# Reading a nanobody's interface with a DUF124 protein

The surface covered by this nanobody was mostly a face of β-strands, bordered by loops, on a DUF124 domain-containing protein from Reyranella sp. Acidic side chains clustered on the strands, with basic and hydrophobic ones nearby. The structures and outcomes described here all came from computational prediction, and no binding was measured.

Target sequence: MQYLGALRGEGTLVGSDGQSFGHVDYDIDGFVSHTKEVVGSGELQMPPEALDLAFGRTDLVLQTEGGLSLALRFSGKRLANGSGAAHVDITAGLPPRQKWRRR

Starting nanobody, 118 residues: QVQLVESGGGLVQPGGSLRLSCVASGFPLSLYKVNWFRQAPGKEREFVAGVSSYGIHTYYADSVKGRFTVSRDDAKNTVYLQMNSLKPEDTGVYYCKRSDVVTGEDLWGQGTQVTVSS

Here is the predicted structure of the unmutated complex.
């Protein structure tokens, strides 16, 4: 995969049923896959109680303050009760390749 | 008092191996994702490999996939980059970076030189 850079910011995590899981900070690394698709991998930080409720759901969207709607899936284990950090894969909604700027 | 310190660089022949270490001081590294970058003379810093907080996910630039392995040992507050089958194009200064998702701030190490030459 070819690295594009990072998207960072704040947003709100919501489910397809309209449930809000509240405020999220995110740091997503973007890549171009071998199939020329833009994919993302990164981390969220959110209140631990909200993460406990959201973790494992497959219908989640991160609504960024910058106006993106990022479909995501949690990856890995829920490691520690009381941690607000989680790793995610972004499945849709990332900017096209030419819109990324490296830091 | 927080810092990252890289070590383990050196001069190696093509096809050789090196293991880099990124040791954190003043904070628990397990809470953060860590990415490795490298910079060759006259070029921009490029991504090499990364590992998520808690060590669950790893990801690699295409140029190093299958040759490099990133890992972490949170008990030692350290992230490693195992570099195998080294090529001259792997030459550069290697940096580790910790990103703080909440503050948006990065912490960089000072770098360790890797030179692959016959």
């Amino acid at each position: 995969m070819q690295y594009l850079g990072a998207l960072r910011g704040e947003g709100t995590l919501v489910g397809s049923d309209g449930q809000s899981f509240g405020h999220v900070d995110y740091d997503i690394d973007g890549f171009v896959s071998h199939t020329k698709e833009v994919v993302g991998s990164g981390e969220l930080q959110m209140p631990p109680e909200a993460l406990d409720l959201a973790f494992g759901r497959t219908d989640l969207v991160l609504q960024t303050e910058g106006g993106l709607s990022l479909a995501l899936r949690f990856s890995g284990k829920r490691l520690a009760n009381g941690s607000g950090a989680a790793h995610v894969d972004i499945t849709a909604g990332l900017p096209p390749r030419q819109k990324w700027r490296r830091r | 008092q927080v810092q990252l310190v890289e070590s383990g660089g050196g001069l190696v022949q093509p096809g050789g191996s090196l293991r880099l270490s990124c040791v954190a001081s003043g904070f628990p590294l397990s809470l953060y994702k860590v990415n490795w970058f490298r910079q060759a003379p006259g070029k921009e810093r490029e991504f090499v490999a990364g590992v998520s907080s808690y060590g669950i996910h790893t990801y690699y630039a295409d140029s190093v996939k299958g040759r490099f392995t990133v890992s972490r040992d949170d008990a030692k507050n350290t992230v490693y980059l195992q570099m195998n089958s080294l090529k001259p194009e792997d030459t550069g200064v290697y940096y580790c970076k910790r990103s703080d998702v909440v503050t948006g701030e990065d912490l960089w190490g000072q770098g360790t030189q890797v030179t692959v030459s016959s």

Residues are numbered sequentially along each chain, without an antibody numbering scheme. Each trial made one mutation in the template, meaning the best design up to that point, and was compared with it.

## First contacts of CDR2 and CDR3

With leucine in place of Val101, the binder's predicted hold on the target loosened. This CDR3 valine had rested against the target's Asp25, Tyr26 and Asp27, whereas the variant could not be placed with confidence. Leucine is similarly hydrophobic but reaches farther, so the site may have been short of room.

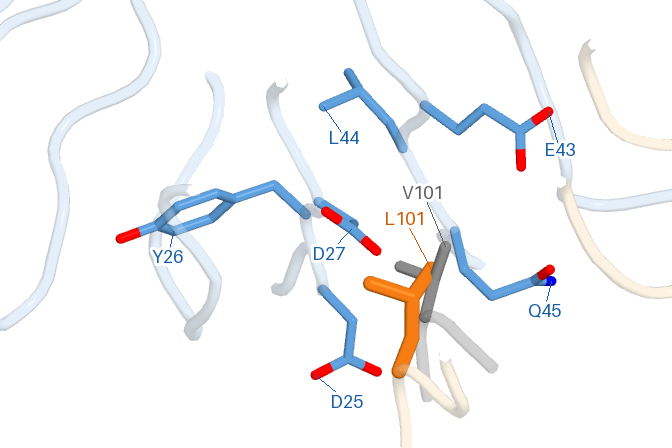
Leucine in place of Val101 near the target's Asp25, Tyr26 and Asp27, with the old side chain gray, the new one orange and target residues blue. Each close-up shows one of several predicted models, with close polar atoms joined by dashes; some don't hold up in repeat predictions, and the text doesn't count them.

The variant with threonine in place of Tyr54 showed reduced predicted binding. In CDR2, the tyrosine had lain against the target's Leu79. No reliable arrangement emerged for the threonine variant, leaving the cause open.

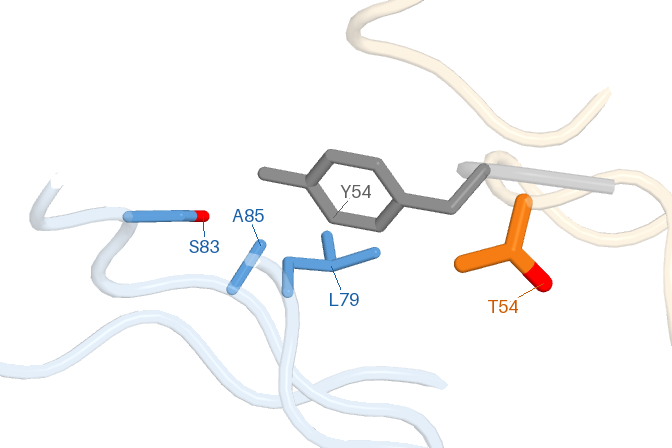
Threonine in place of Tyr54, with the target's Leu79, Ser83 and Ala85.

In terms of predicted binding, arginine in place of Gly104 was a large improvement. Glycine at this CDR3 position had offered only a backbone hydrogen bond to the target's Arg8. Arginine kept it, lay along the target's Arg8, Gly9 and Glu10, hydrogen-bonded to the Gly9 backbone and formed salt bridges with Glu10 and Asp25. A long, positive side chain apparently reached acidic groups that had gone unused. Elsewhere, the binder's Asn35 gained a hydrogen bond to the target's Asp29, while its Lys33 and Asp62 each lost a contact. This variant became the template.

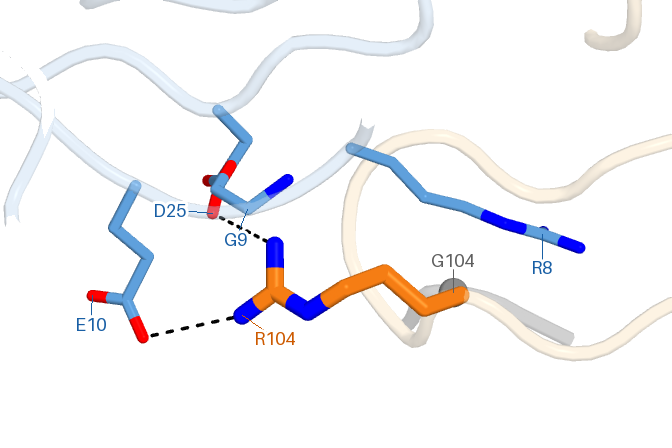
Arginine in place of Gly104, with the target's Arg8, Gly9, Glu10 and Asp25.

Next came proline in place of Ser99, and the computed verdict was neutral. The CDR3 serine had only grazed the target's Arg8 and Asp27, and proline grazed Asp27 alone. The loop seemed to tolerate a compact residue without a hydroxyl, but the template kept serine.

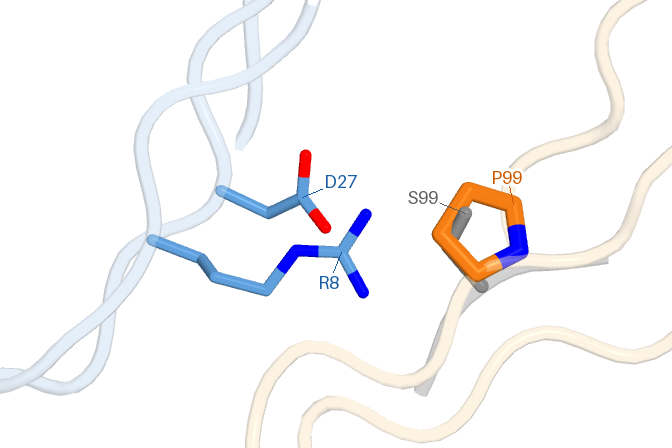
Proline in place of Ser99, with the target's Arg8 and Asp27.

With arginine in place of Ile56, the modelled hold was essentially unchanged. Isoleucine had packed from CDR2 against the target's Leu79, while arginine merely brushed Lys77. That hydrophobic contact therefore looked dispensable, and the new charge found no partner. Isoleucine stayed.

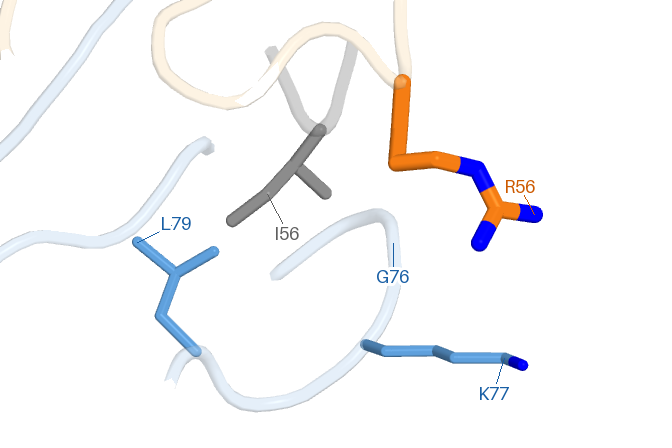
Arginine in place of Ile56, with the target's Gly76, Lys77 and Leu79.

## CDR3 over the charged strands

The variant with tyrosine in place of Val101 showed greatly reduced binding in the prediction. In this template, valine nestled among the target's Asp25, Tyr26, Asp27, Glu43 and Gln45. Tyrosine, like leucine, left the binder's position uncertain. Both results suggested a snug site with little space for anything larger than valine.

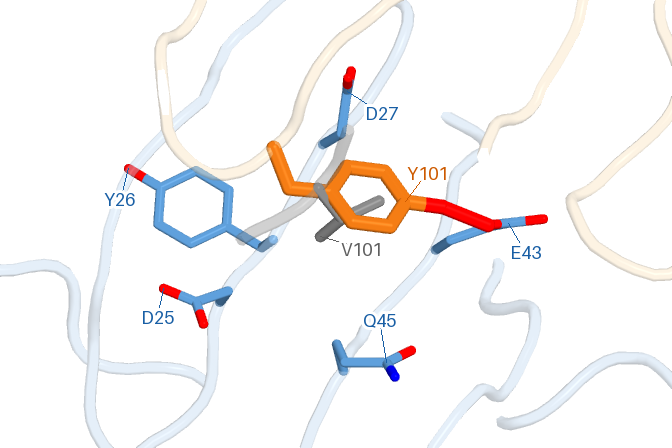
Tyrosine in place of Val101, with the target's Asp25, Tyr26, Asp27, Glu43 and Gln45.

As for alanine in place of Asp106, predicted binding was severely impaired. This CDR3 aspartate had formed a salt bridge with the target's Arg8, and without it no dependable complex was found. The negative charge probably mattered both as a partner for Arg8 and as a counterweight to the binder's Lys97, which had sat near that arginine in the starting design.

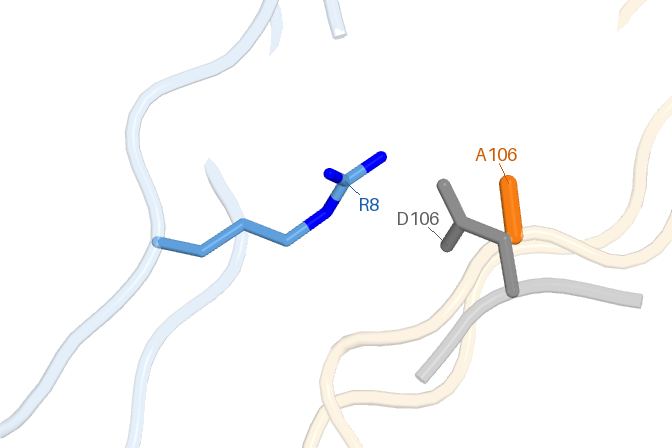
Alanine in place of Asp106, with the target's Arg8.

For asparagine in place of Ser99, the computed verdict was a loss. Where serine had hardly touched the target, asparagine hydrogen-bonded to its Asp27. However, the binder's Lys33 stopped packing against Asp27 and its Tyr59 lost contact with the target's Asp29, although both found other contacts. The new bond may have come at the expense of its neighbours.

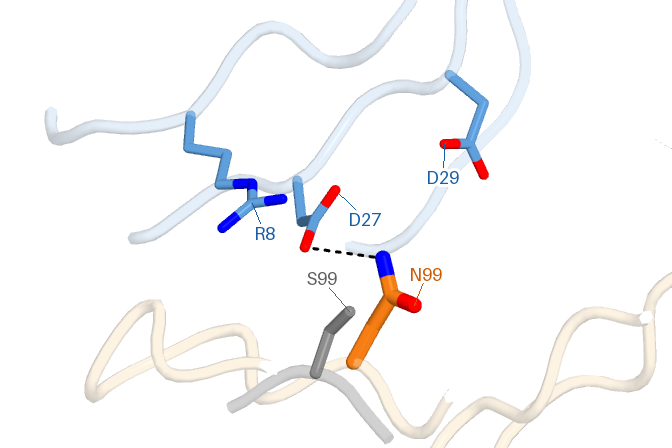
Asparagine in place of Ser99, with the target's Arg8, Asp27 and Asp29.

## CDR2 beside the target's loop

With aspartate in place of Tyr54, the predicted hold tightened. By now the tyrosine only skimmed the target's Leu79, Asn81 and Ser83, and aspartate was just as loosely engaged with Gly76, Leu79 and His87. The clearer changes lay elsewhere. The binder's Tyr59 traded a hydrogen bond to the target's Asp29 for one to His87 and packed against Ser41. Its Lys33 regained contact with the target's Glu43, while its Asn35 and Ile56 each lost a contact.

A negative charge might have suited the loop carrying the target's Lys77, though no salt bridge appeared. Smaller size alone was an unlikely explanation, since threonine had fared poorly in the earlier template. Asp54 joined Arg104 in the new template.

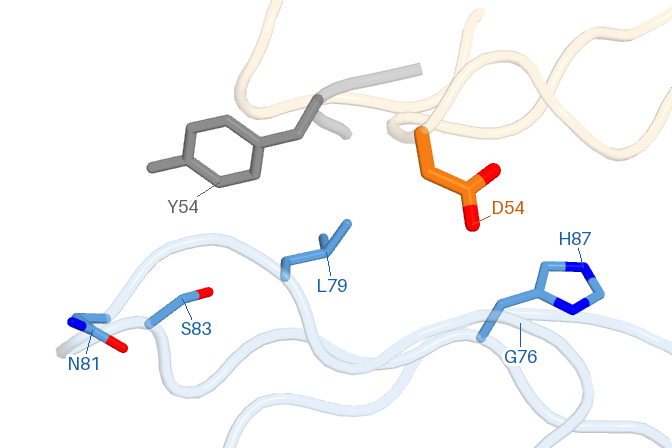
Aspartate in place of Tyr54, with the target's Gly76, Leu79 and His87.

## CDR3 from Arg8 to Gln45 of the target

The variant with methionine in place of Arg104 showed weaker predicted binding. Methionine preserved the backbone hydrogen bond to the target's Arg8 and the packing against Arg8 and Gly9. It gave up the hydrogen bond to Gly9 and both salt bridges, to Glu10 and Asp25. Length without charge seemed to supply only part of what arginine offered.

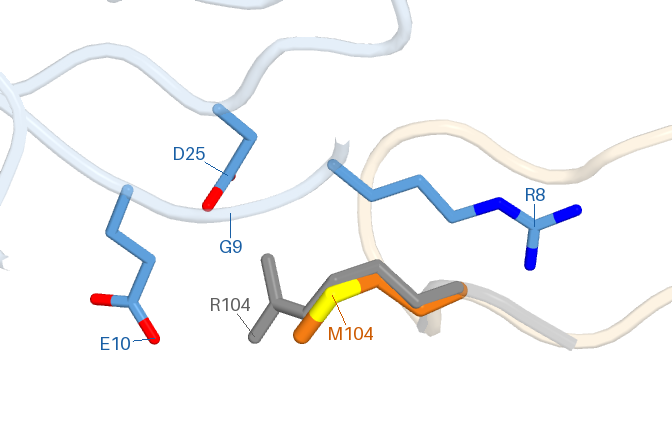
Methionine in place of Arg104, with the target's Arg8, Gly9, Glu10 and Asp25.

Modelled binding was badly impaired by threonine in place of Arg104. Arginine's network with the target's Arg8, Gly9, Glu10 and Asp25 gave way to a complex too uncertain to interpret. Threonine is short, branched and uncharged, so it presumably supplied neither the salt bridges nor the packing that methionine had retained.

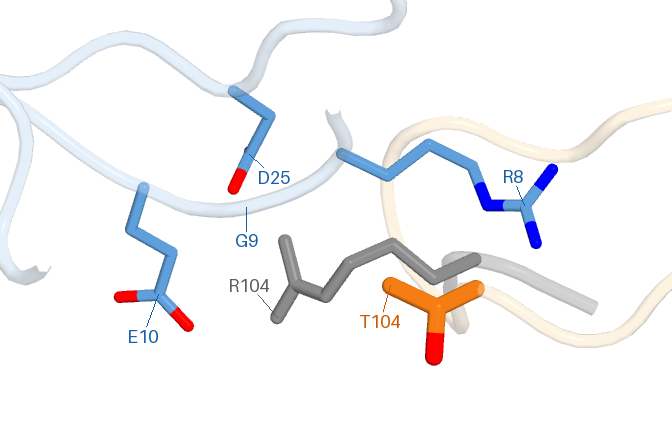
Threonine in place of Arg104, with the target's Arg8, Gly9, Glu10 and Asp25.

Aspartate in place of Ser99 drew a computed verdict of heavy loss. Serine had made only glancing contact, whereas aspartate brought a negative charge close to the target's Asp27 and Asp29. The binder's Arg104 also stopped packing against the target's Glu10. Repulsion plausibly explained why this mutation cost so much when the similarly shaped asparagine had caused a more ordinary loss.

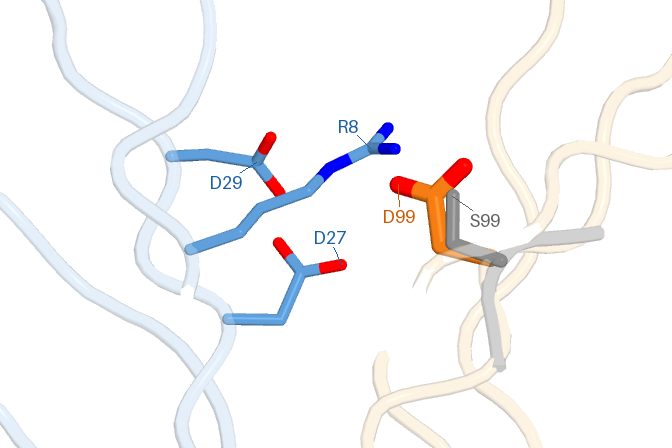
Aspartate in place of Ser99, with the target's Arg8, Asp27 and Asp29.

With asparagine in place of Val102, the predicted hold loosened sharply. This second CDR3 valine had packed against the target's Gln45, but asparagine scarcely reached Gln45 or Asp25. A regained hydrogen bond from the binder's Asn35 to the target's Asp29 did not compensate. Burying a polar amide without a partner can be costly, although the small change in contacts did not fully explain so large a drop.

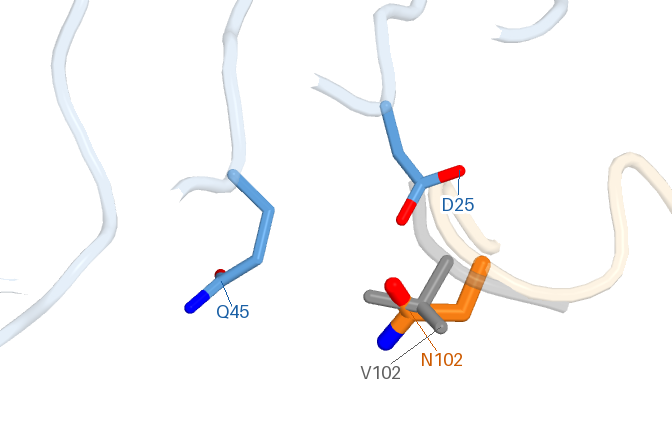
Asparagine in place of Val102, with the target's Asp25 and Gln45.

## Around the target's His87 and Arg8

The variant with lysine in place of His57 showed about the same predicted binding. The CDR2 histidine had hydrogen-bonded to the backbone of the target's Ser75 and packed against His87. Lysine kept the packing and exchanged the hydrogen bond for a salt bridge with the target's Asp89. This looked like an even trade, and histidine remained in the template.

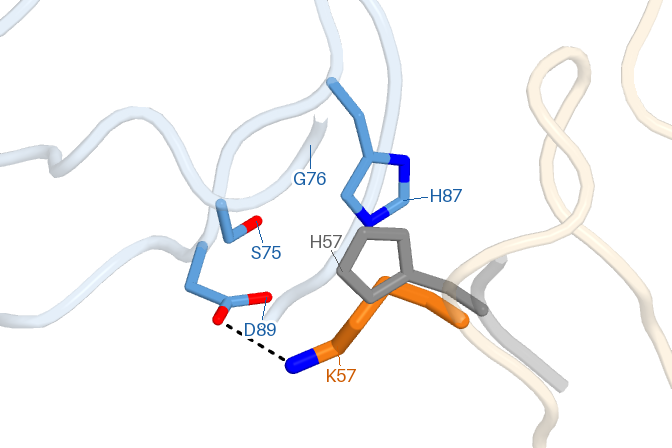
Lysine in place of His57, with the target's Ser75, His87 and Asp89.

In the model, binding was strongly impaired with histidine in place of Ser99. The ring pressed against the target's Arg8 and Asp27, which serine had only brushed. Meanwhile, the binder's Arg104 lost its backbone hydrogen bond and packing with Arg8, and its Val101 shifted contact from the target's Asp27 to Gln45. Extra bulk appeared to displace more valuable parts of CDR3, consistent with compact proline being tolerated and asparagine being costly.

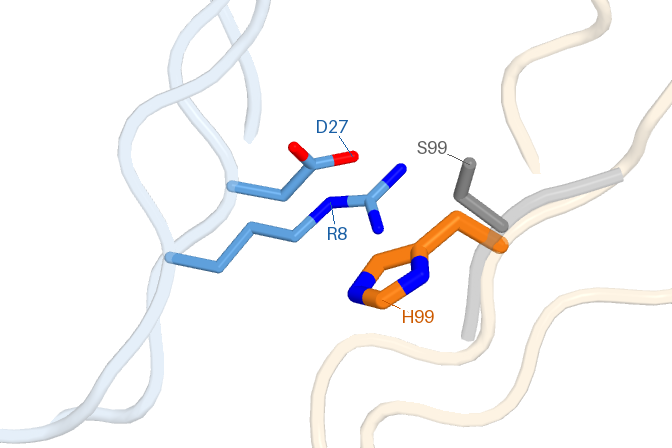
Histidine in place of Ser99, with the target's Arg8 and Asp27.

For tyrosine in place of His57, the predicted verdict was a loss. Tyrosine retained both the hydrogen bond to the target's Ser75 backbone and the packing against His87, and it added packing against Ser75. The contacts did not account for this result.

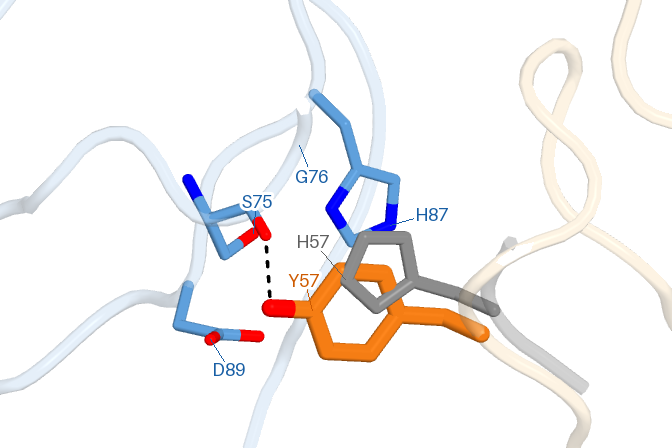
Tyrosine in place of His57, with the target's Ser75, Gly76 and His87.

With lysine in place of Arg104, the computed hold barely changed. Lysine kept the backbone hydrogen bond to the target's Arg8, the packing against Gly9 and the salt bridge with Asp25, while dropping arginine's other contacts, including the bridge to Glu10. Taken with methionine and threonine, this suggested that the main requirement was a positive charge on a long side chain, able to reach Asp25. The template kept arginine.

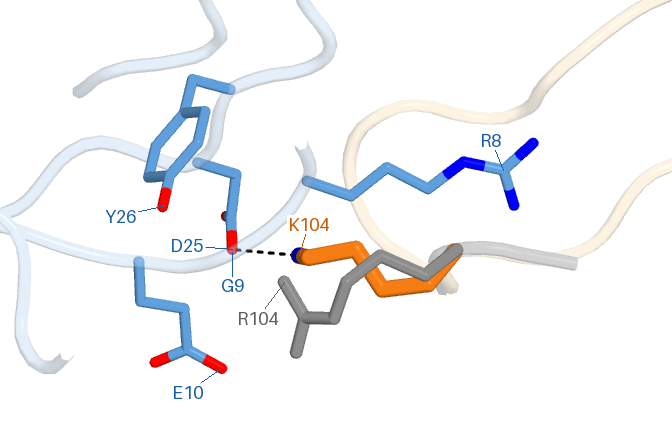
Lysine in place of Arg104, with the target's Arg8, Gly9, Glu10 and Asp25.

## CDR2 between the target's Glu43 and Leu79

The variant with leucine in place of Ser53 showed improved predicted binding. This CDR2 serine had hydrogen-bonded to the target's Glu43 through both backbone and side chain. Leucine gave up those bonds and packed among the target's Glu43, Leu79, Ala85 and His87, apparently filling a partly hydrophobic hollow. Hydrogen bonds also appeared from the binder's Lys33, Asn35 and Asp54 to the target's Glu43, Asp29 and Lys77 backbone, respectively. Leu53 was carried into the template.

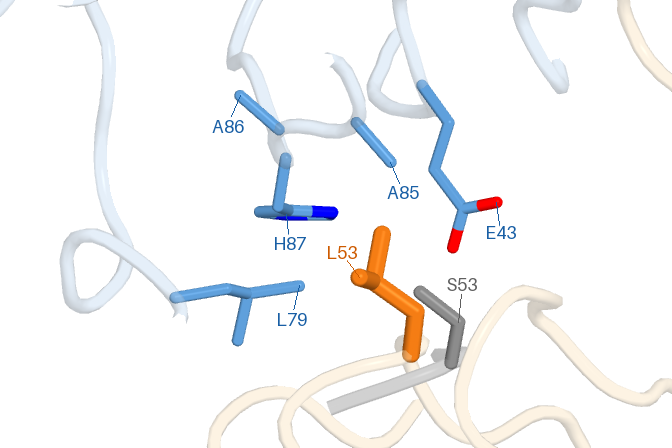
Leucine in place of Ser53, with the target's Glu43, Leu79, Ala85 and His87.

Predicted binding was impaired with tryptophan in place of Leu53. Tryptophan packed against the target's Glu43 and made a backbone hydrogen bond to it, but lost leucine's contacts with Leu79, Ala85 and His87. The binder's Lys33, Ile56 and Tyr59 each lost a contact too. The large ring probably could not settle into a hollow that leucine fitted and serine had left underfilled.

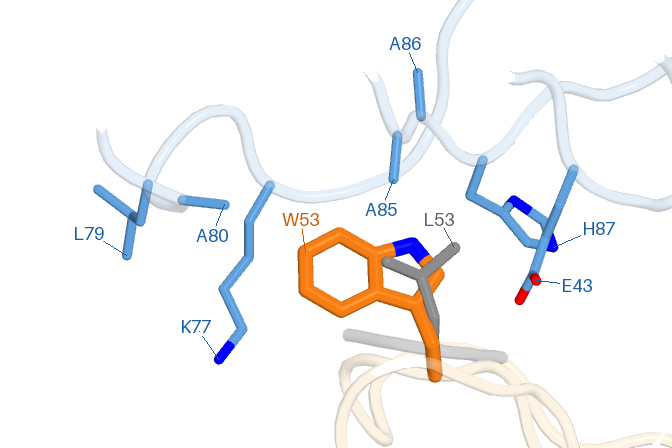
Tryptophan in place of Leu53, with the target's Glu43, Leu79, Ala85 and His87.

## What the target asks of a binder

The best design carried Leu53, Asp54 and Arg104. Its interface was modelled with confidence, and its predicted binding was far better than that of the starting nanobody.

Final sequence: QVQLVESGGGLVQPGGSLRLSCVASGFPLSLYKVNWFRQAPGKEREFVAGVSLDGIHTYYADSVKGRFTVSRDDAKNTVYLQMNSLKPEDTGVYYCKRSDVVTREDLWGQGTQVTVSS

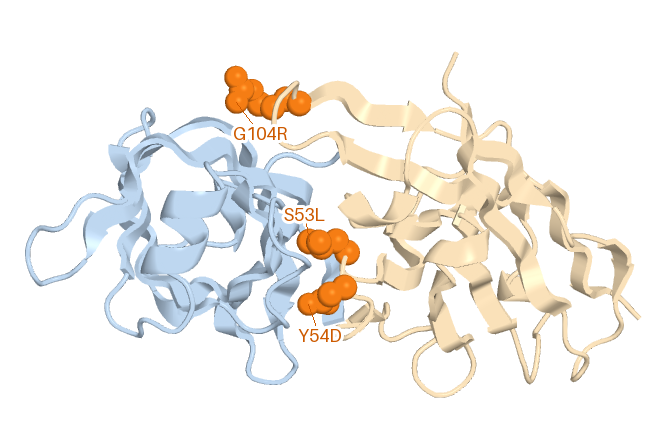
The whole final complex, with the target pale blue, the binder pale orange and the side chains that differ from the start as orange spheres.

In CDR3, the predictions favored a long, positive side chain at position 104, either arginine or lysine, reaching the target's Asp25, and an aspartate at 106 paired with the target's Arg8. They favored valine at both 101 and 102, against the strands bearing the target's Asp25 and Gln45, and a compact, uncharged residue at 99.

In CDR2, they favored a medium-sized hydrophobic side chain at 53, set against the target's Leu79, Ala85 and His87, and aspartate at 54, for less certain reasons. Position 56 accepted isoleucine or arginine, and 57 accepted histidine or lysine. The binder's Lys33 formed salt bridges with the target's Asp27 and Asp29, and its Phe37, Phe47 and Tyr59 covered the patch around the target's Tyr3 and Phe31, but none of these binder positions was tested.

The predictions argued against added bulk at binder positions 99 and 101, negative charge at 99, and removing the charge at 104 or 106. They also disfavored asparagine at 102, tryptophan at 53, threonine at 54 and tyrosine at 57. Overall, they favored side chains that met the target's charges or filled its available space while leaving the strongest neighbouring interactions in place.